Mutations in an antibody Fv directed at a CDGSH-type iron-binding protein

A surface rich in arginine and lysine is a difficult one to bind, because its long, flexible side chains give up water on burial and need polar partners in return. The site studied here, on an iron-binding CDGSH-type zinc finger domain-containing protein from Gammaproteobacteria, mixed such residues with aspartates, exposed backbone and a short helix.

Target sequence: MSNRIRVIPNGPLILYGDIELQDGQGRVLERSAEIGLCRCGLSQRKPWCDGSHKQSGFSDDACFEDDRAQTPDQEPAPLTVQARANAMYIASGPMTLEGAQGSTTTRTRAALCRCGQSQRKPFCDASHKACGFEAD

Starting antibody Fv: VH: QVQLVQSGAEVKKPGASVKVSCKASGYTFTYYVISWVRQAPGQGLEWMGWILPARGVTNYAQKLQGRVTMTTDTSTSTAYMELRSLRSDDTAVYYCAREDPQEGYSFDLWGRGTLVTVSS VL: DIQMTQSPSSVSASVGDRVTITCRASQGINNDLAWYQQKPGKAPKLLIYAVDILQSGVPSRFSGSGSGTDFTLTISSLQPEDFATYYCQQNSNLTATFGGGTKVEIK

The two are predicted to dock like this:
Amino acid sequence: MSNRIRVIPNGPLILYGDIELQDGQGRVLERSAEIGLCRCGLSQRKPWCDGSHKQSGFSDDACFEDDRAQTPDQEPAPLTVQARANAMYIASGPMTLEGAQGSTTTRTRAALCRCGQSQRKPFCDASHKACGFEAD
Amino acid sequence: QVQLVQSGAEVKKPGASVKVSCKASGYTFTYYVISWVRQAPGQGLEWMGWILPARGVTNYAQKLQGRVTMTTDTSTSTAYMELRSLRSDDTAVYYCAREDPQEGYSFDLWGRGTLVTVSS
Amino acid sequence: DIQMTQSPSSVSASVGDRVTITCRASQGINNDLAWYQQKPGKAPKLLIYAVDILQSGVPSRFSGSGSGTDFTLTISSLQPEDFATYYCQQNSNLTATFGGGTKVEIK
């Protein structure tokens, strides 16, 4: 089973694979083969997507480049995603990120924008420090 | 080539100000945080503060609050650190460093340092 | 804010020795913990980030471990180029804090 993160234009992250979602203390929130995560900063049931991106006008074309690409080991492994309080998601494990217009990369660790304000989307650029983002 | 190039050494008198520049090249300047770190002779590393270049937002070490100003010019990919009301114990090598949020905000790229000497 | 206490302040060791350096946070931190090497007259160099991930180009004799408040850098077999000063650093939500440094000297 390979782990994939789809970056949806103007929308959430959709995680596929052997996924474990955790809160900022490492407590398991969900284990699933498919999880949709808020990346607009406005979901009322964070970290899960609730469709708020549609009402807020959240805009991102999901086109990206990656100067941190890594080739994962061939061994399958689970993907752990920690939703850090007031901060980014930390994804750990082998993963392929897929965006729009052929945007793709492979990683073993990624910090992903949760607050909606990164200029490096889908990757965190520390903008949550500036915008007062609050979430468990 | 990915690098941070700092301005040259400076000699100042107590009460003066110094402004050190740090020009980034070879990477997207607004994707990273810039921190400033100083090191007095024979001493350890002391974090001074960070700036988010894309937004101009800063956070300074408490002991320097009120004496330090960090700015950026995104059109030239350059960060600046100004330290005012200099004292002899501000004599140090001043580094700029790039913080990568993807790598736990680790400082994966450093300037060579700028020696600032404050002598009475 | 968070203080980082690094020990020992210096260690005298021979080529081939195993060297262990510890770093303790004044309160629990997330895993944004890094280790740096600095040689005289040079800028620091990142060795390890996120507690235990080696930076590209860093030899595998370096390793990191720990969680919560207690973290360790290990050099499994000291080489001549490893005589330097080592710093830990946390970079949590708002501030960065360096440990006091550990000078590794030739015996």

Residues were numbered sequentially along each chain, not by an antibody scheme. All structures and changes in binding came from computer modelling of the interface, and none was measured. Each candidate was made from, and compared with, the current lead, initially the starting Fv.

The first candidate combined heavy-chain Y31→K with light-chain I53→Q. The tyrosine lay against target R120, and the isoleucine grazed target R109. Predicted affinity was far lower, and no reliable binding pose emerged. A lysine beside R120 may have been repelled, although the two mutations were not separated.

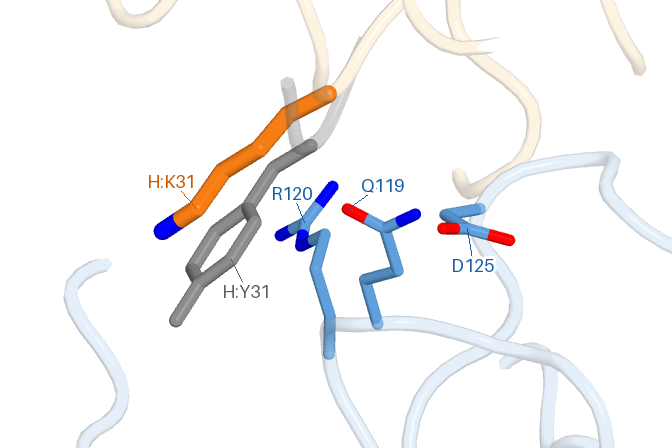
Heavy-chain Y31→K near target Q119, R120 and D125, with the old side chain in gray, the new one in orange and target residues in blue. Throughout, dashed lines are the polar contacts of just the one model drawn; some don't hold up in repeat predictions, and the text doesn't count them.

The second candidate carried heavy-chain R55→L/D100→S and light-chain D32→L/A50→P. Heavy-chain R55 hydrogen-bonded to target S127 and the Q117 backbone. Heavy-chain D100 formed salt bridges with target R68 and R120, and light-chain D32 with target R84 and R109, while light-chain A50 only brushed R109. The candidate was predicted to bind much more weakly and could not be placed with confidence. Removing carboxylates that had paired with arginines was a plausible cause.

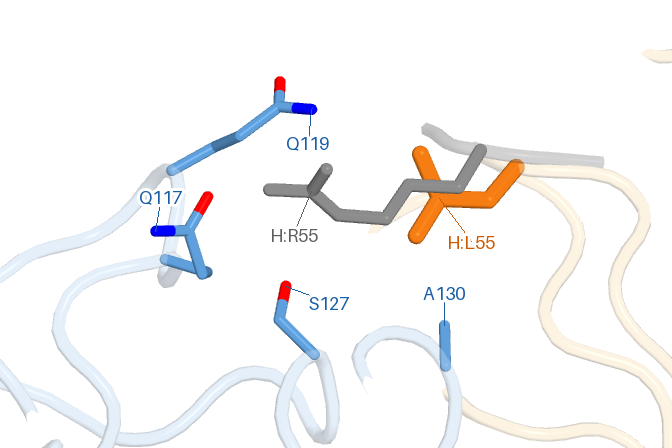
Heavy-chain R55→L with target Q117, Q119, S127 and A130.

Heavy-chain Y32→W/V57→I altered a tyrosine that hydrogen-bonded to target D67 and a valine that rested on target A130. Predicted binding was greatly reduced, and the complex was poorly defined. Both replacements were larger, so crowding was possible, as was a penalty for losing the hydroxyl.

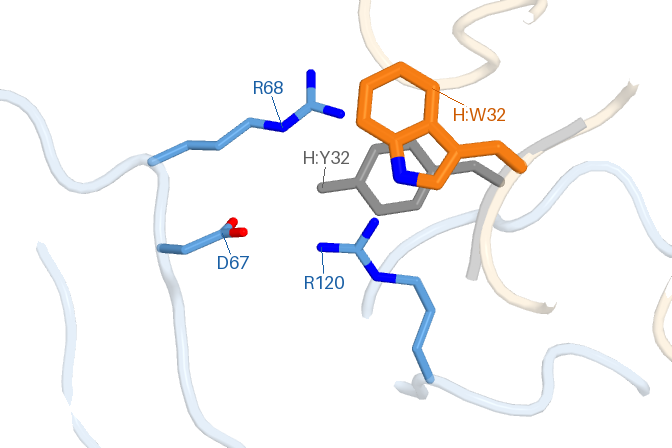
Heavy-chain Y32→W with target D67, R68 and R120.

Next came heavy-chain V33→F/W50→Q with light-chain N30→E/N31→Q. Heavy-chain W50 lay against target K129, and V33 just reached target A126. Light-chain N30 contacted target R84, which N31 approached only loosely. Predicted affinity fell sharply, leaving no trustworthy pose. Loss of the indole beside K129 may have outweighed any attraction between the new glutamate and R84.

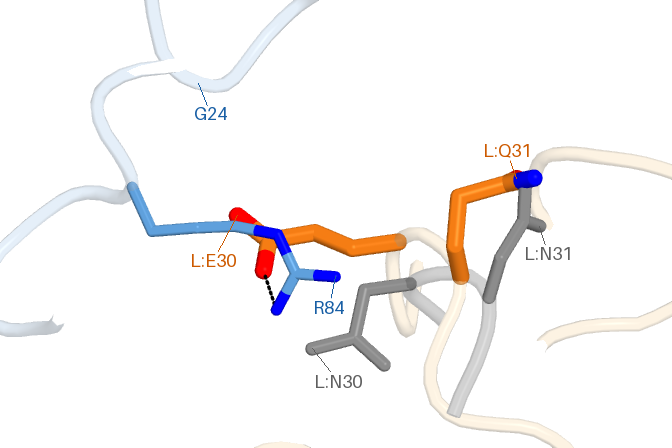
Light-chain N30→E/N31→Q with target G24 and R84.

Heavy-chain R55→G/E103→D removed the side chain bonded to target Q117 and S127 and shortened a glutamate paired with target R68. This candidate was predicted to bind worse, and its placement was uncertain. Glycine could not supply the side-chain hydrogen bonds, and aspartate may have fallen short of R68.

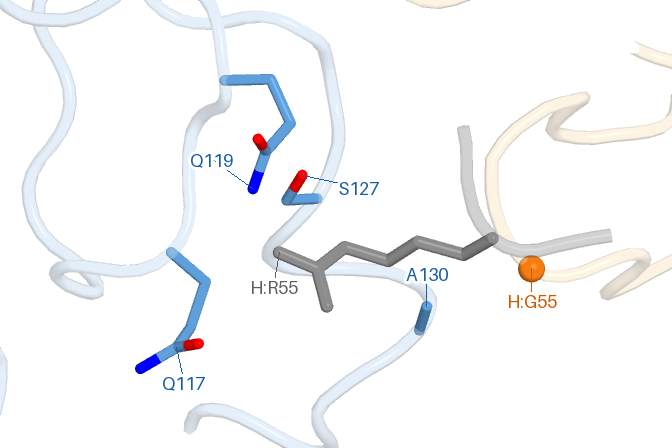
Heavy-chain R55→G with target Q117, Q119, S127 and A130.

Heavy-chain R55→L/D100→T replaced the same arginine, along with the aspartate that bridged target R68 and R120. Predicted affinity was much lower, again without a dependable pose. With the light chain untouched, these heavy-chain mutations were enough for a large loss, probably because neither new side chain could replace the charged interactions.

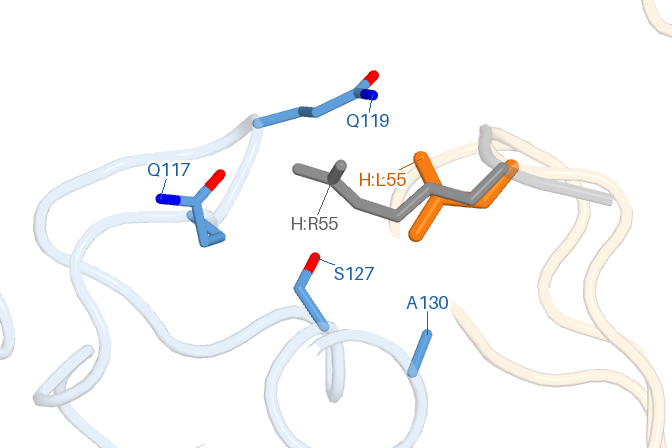
Heavy-chain R55→L beside target Q117, Q119, S127 and A130.

Heavy-chain V57→A/Q102→E trimmed the valine on target A130 and put a charge in CDR-H3. The glutamine had hydrogen-bonded to target R107 and the backbones of A111 and C124, and touched A111 and F123. Predicted affinity rose, and this candidate became the current lead. Heavy-chain E102 formed salt bridges with target R68, R107 and R120, while A57 still reached target A130. Elsewhere in the heavy chain, E99 paired with target K129, Y32 shifted from target D67 to R68, and D100 lost its link to R120. A carboxylate among clustered arginines was the likeliest source of the gain, though it was not tested alone.

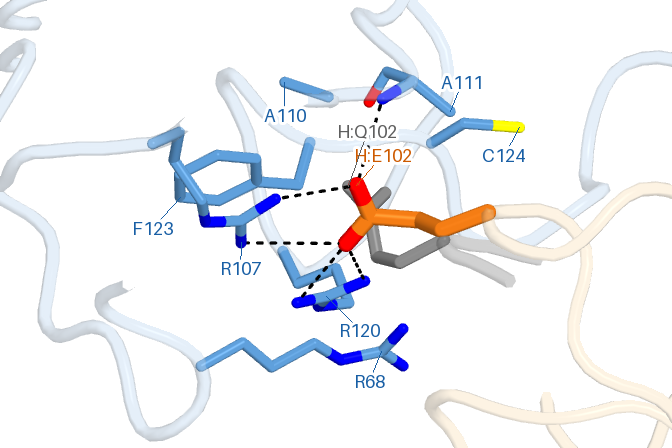
Heavy-chain Q102→E with target R68, R107, A110, A111, R120, F123 and C124.

Heavy-chain Y31→Q was then paired with light-chain A50→D, changing the ring against target R120 and the alanine at the edge of target R109. Predicted binding was reduced. Heavy-chain Q31 stayed beside R120 and hydrogen-bonded to target D67, and light-chain D50 formed salt bridges with target R84 and R109. However, heavy-chain Y32, A57 and P101 lost packing against target R68, A130 and D125, respectively. The new polar pairs apparently did not repay these losses or that of the ring.

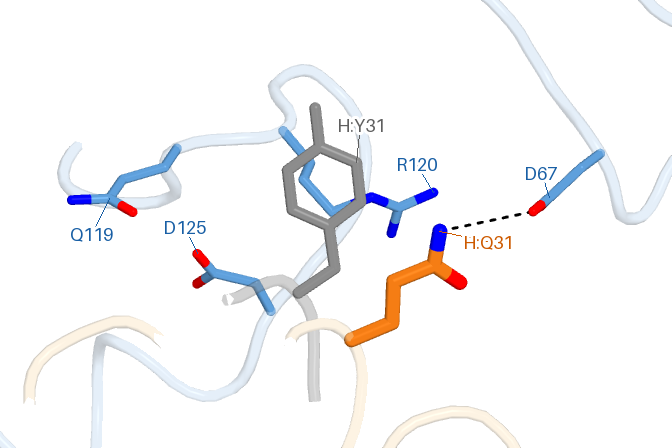
Heavy-chain Y31→Q with target D67, Q119, R120 and D125.

Heavy-chain Y32→L/L52→I exchanged a tyrosine that lay along and hydrogen-bonded to target R68, and a leucine touching target A126 and A130. The candidate was predicted to bind more weakly. Heavy-chain L32 made only glancing contact with target R120, I52 moved to target K129, and E102 no longer packed against target R68. Losing the tyrosine's support for R68 may have loosened this region.

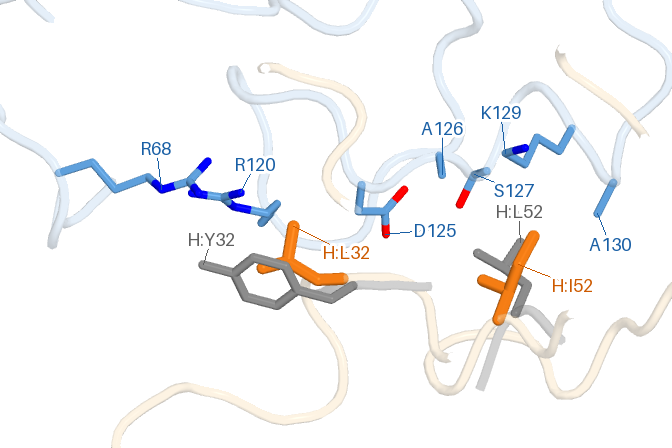
Heavy-chain L52→I/Y32→L with target R68, R120, D125, A126, S127, K129 and A130.

Heavy-chain R55→Y/E99→G/E102→D/E103→L changed the arginine bonded to target Q117 and S127, together with three glutamates. E99 paired with target K129, E102 engaged target R68, R107 and R120, and E103 by then only skimmed R68. Predicted affinity was higher, and all four mutations passed into the current lead. Heavy-chain Y55 spread across target Q119, D125, S127 and A130, hydrogen-bonding to D125 and the Q119 backbone. Heavy-chain D102 kept the salt bridges to R68 and R107 but not R120, while G99 and L103 made little or no contact. Light-chain N30 gained a hydrogen bond to the target A85 backbone. The tyrosine's broad, partly polar contact offered the simplest explanation, but its share was not isolated.

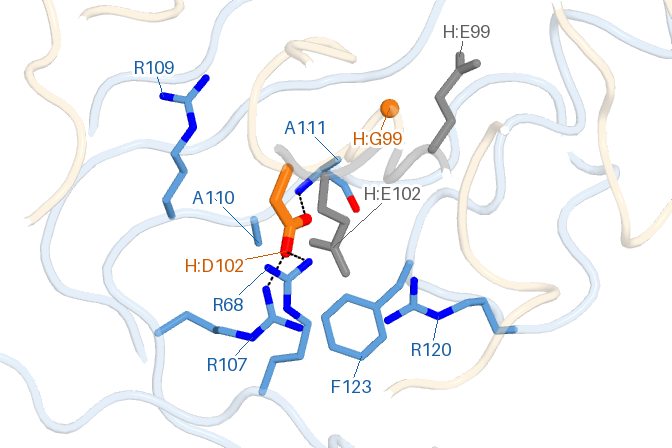
Heavy-chain E102→D/E99→G with target R68, R107, R109, A110, A111, R120 and F123.

Heavy-chain Y55→K/Y105→G replaced that tyrosine and another, which contacted target M88, A126, H128 and K129 and hydrogen-bonded to H128. Predicted affinity fell. Heavy-chain K55 made only a hydrogen bond to the target Q117 backbone, G105 had no stable contact, and I52's forerunner L52 and A57 both left target A130. Removing the rings probably uncovered much of the target helix.

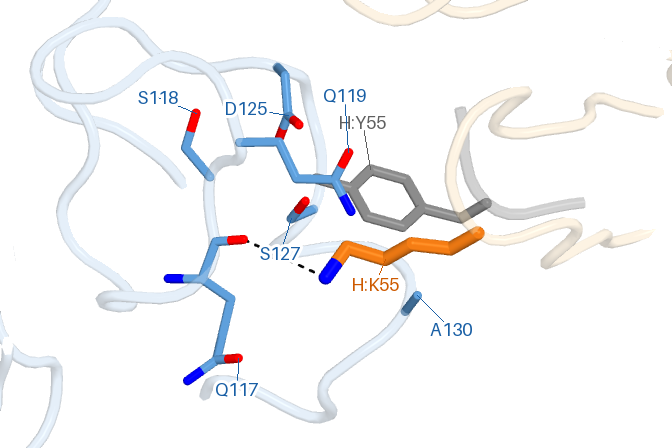
Heavy-chain Y55→K with target Q117, S118, Q119, D125, S127 and A130.

Heavy-chain Y55→F with light-chain Y49→L removed the hydroxyl near target Q119 and D125 and a framework ring resting on target R109. This candidate was predicted to bind worse. Heavy-chain F55 preserved the packing but not the hydrogen bonds, light-chain L49 scarcely reached R109, and light-chain N30 lost contact with target R84 and A85. The hydroxyl may therefore have mattered, although the light-chain losses could also account for the result.

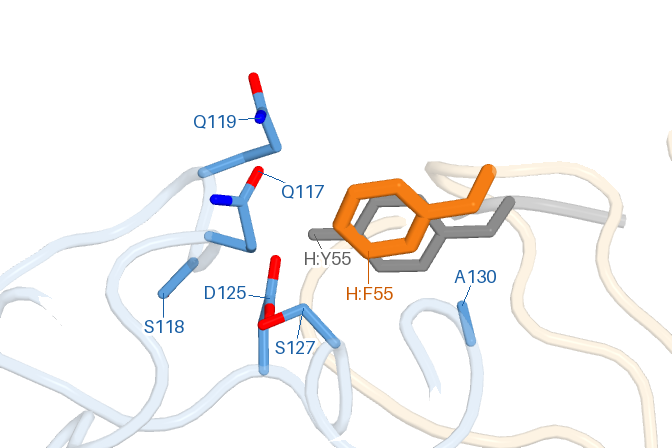
Heavy-chain Y55→F with target Q117, S118, Q119, D125, S127 and A130.

Another candidate joined heavy-chain L52→N/Y55→F to light-chain N30→L/Y49→P. Heavy-chain L52 covered target A126, K129 and A130, and Y55 bonded to target Q119 and D125. Light-chain N30 touched target R84 and bonded to the A85 backbone, and Y49 met target R109. Predicted binding was severely reduced, with no convincing pose. An amide on a largely nonpolar patch, lost hydrogen bonds and a framework proline could each have contributed.

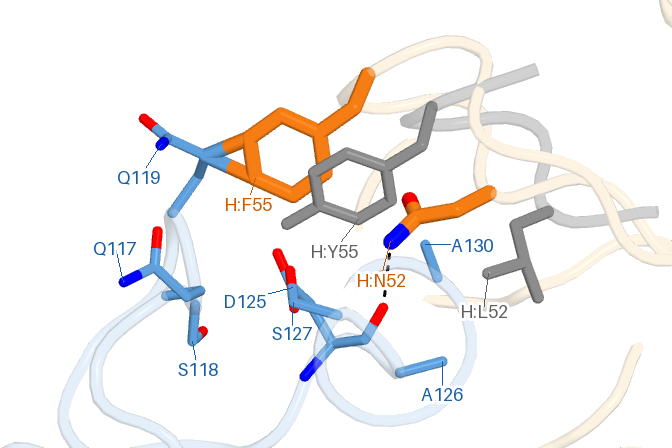
Heavy-chain Y55→F/L52→N with target Q117, S118, Q119, D125, A126, S127 and A130.

Heavy-chain Y31→H/L52→I revisited the ring against target R120 and the leucine over target A126, K129 and A130. The candidate was predicted to bind more tightly and became the current lead. Heavy-chain H31 kept the contact with R120 and added a hydrogen bond to it, I52 retained the leucine's partners, and Y55 gained a bond to the target Q117 backbone. Histidine may have suited R120 by offering both a ring and an acceptor. Since L52→I had also appeared alongside Y32→L with the opposite outcome, its own effect remained unclear.

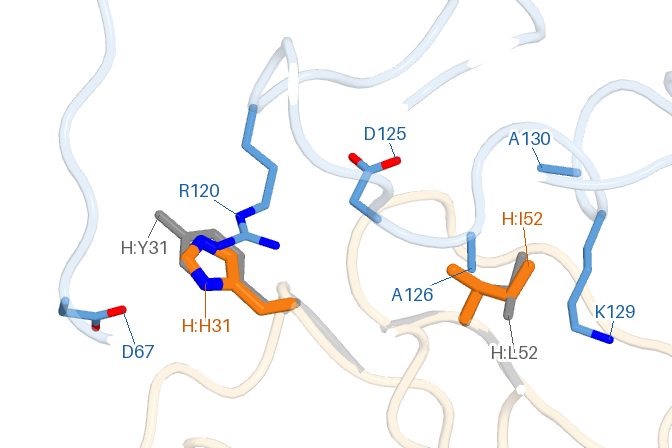
Heavy-chain L52→I/Y31→H with target D67, R120, D125, A126, K129 and A130.

Heavy-chain Y55→G with light-chain D32→Q removed the tyrosine spanning target Q117, Q119, D125, S127 and A130 and neutralized the aspartate paired with target R84. Predicted affinity was far lower. Heavy-chain G55 made no lasting contact, and I52 lost target A130. Light-chain Q32 still touched R84 but formed no salt bridge, and N30 lost its bond to target A85. The interface had probably been weakened on both chains at once.

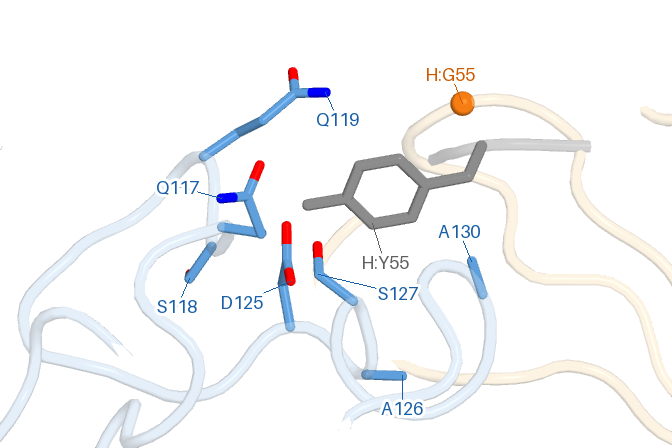
Heavy-chain Y55→G with target Q117, S118, Q119, D125, A126, S127 and A130.

The best design overall carried heavy-chain Y31→H/L52→I/R55→Y/V57→A/E99→G/Q102→D/E103→L and an unchanged light chain. It was predicted to bind far better than the starting Fv, with moderate confidence in the modelled interface.

Final antibody Fv: VH: QVQLVQSGAEVKKPGASVKVSCKASGYTFTHYVISWVRQAPGQGLEWMGWIIPAYGATNYAQKLQGRVTMTTDTSTSTAYMELRSLRSDDTAVYYCARGDPDLGYSFDLWGRGTLVTVSS VL: DIQMTQSPSSVSASVGDRVTITCRASQGINNDLAWYQQKPGKAPKLLIYAVDILQSGVPSRFSGSGSGTDFTLTISSLQPEDFATYYCQQNSNLTATFGGGTKVEIK

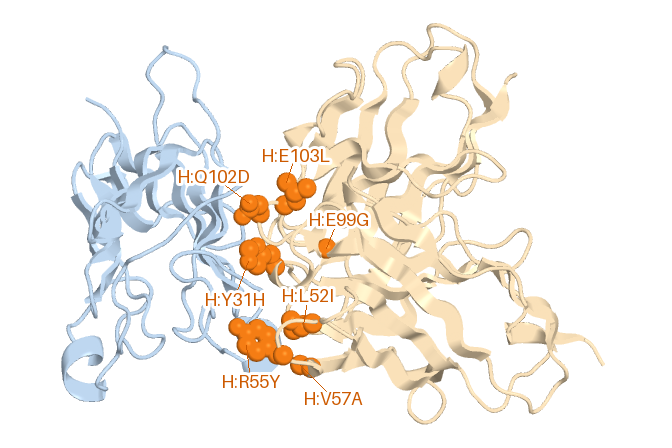
The whole final complex, with the target in pale blue, the binder in pale orange and side chains that differ from the start as orange spheres.

Because mutations were always combined, preferences at single positions remained inferences. Facing the target's arginines, the predictions favored carboxylates at heavy-chain 102 for R68 and R107, at heavy-chain 100 for R68, and at light-chain 32 for R84. They also favored histidine at heavy-chain 31 against target R120, and keeping tyrosine at heavy-chain 32 and light-chain 49.

Around the target helix from S127 to A130, they favored tyrosines at heavy-chain 55 and 105 for combined packing and hydrogen bonding, tryptophan at heavy-chain 50, a branched aliphatic residue at 52 and a small one at 57. Light-chain N30, N31, S92 and N93 completed the modelled interface with hydrogen bonds, mostly to target backbone.

The predictions argued against neutralizing the carboxylates at heavy-chain 100 and light-chain 32, placing lysine beside target R120, or trading contacting rings for small or aliphatic side chains. Added acid was not favored everywhere: it appeared most useful within the arginine cluster, with the surrounding packing kept intact.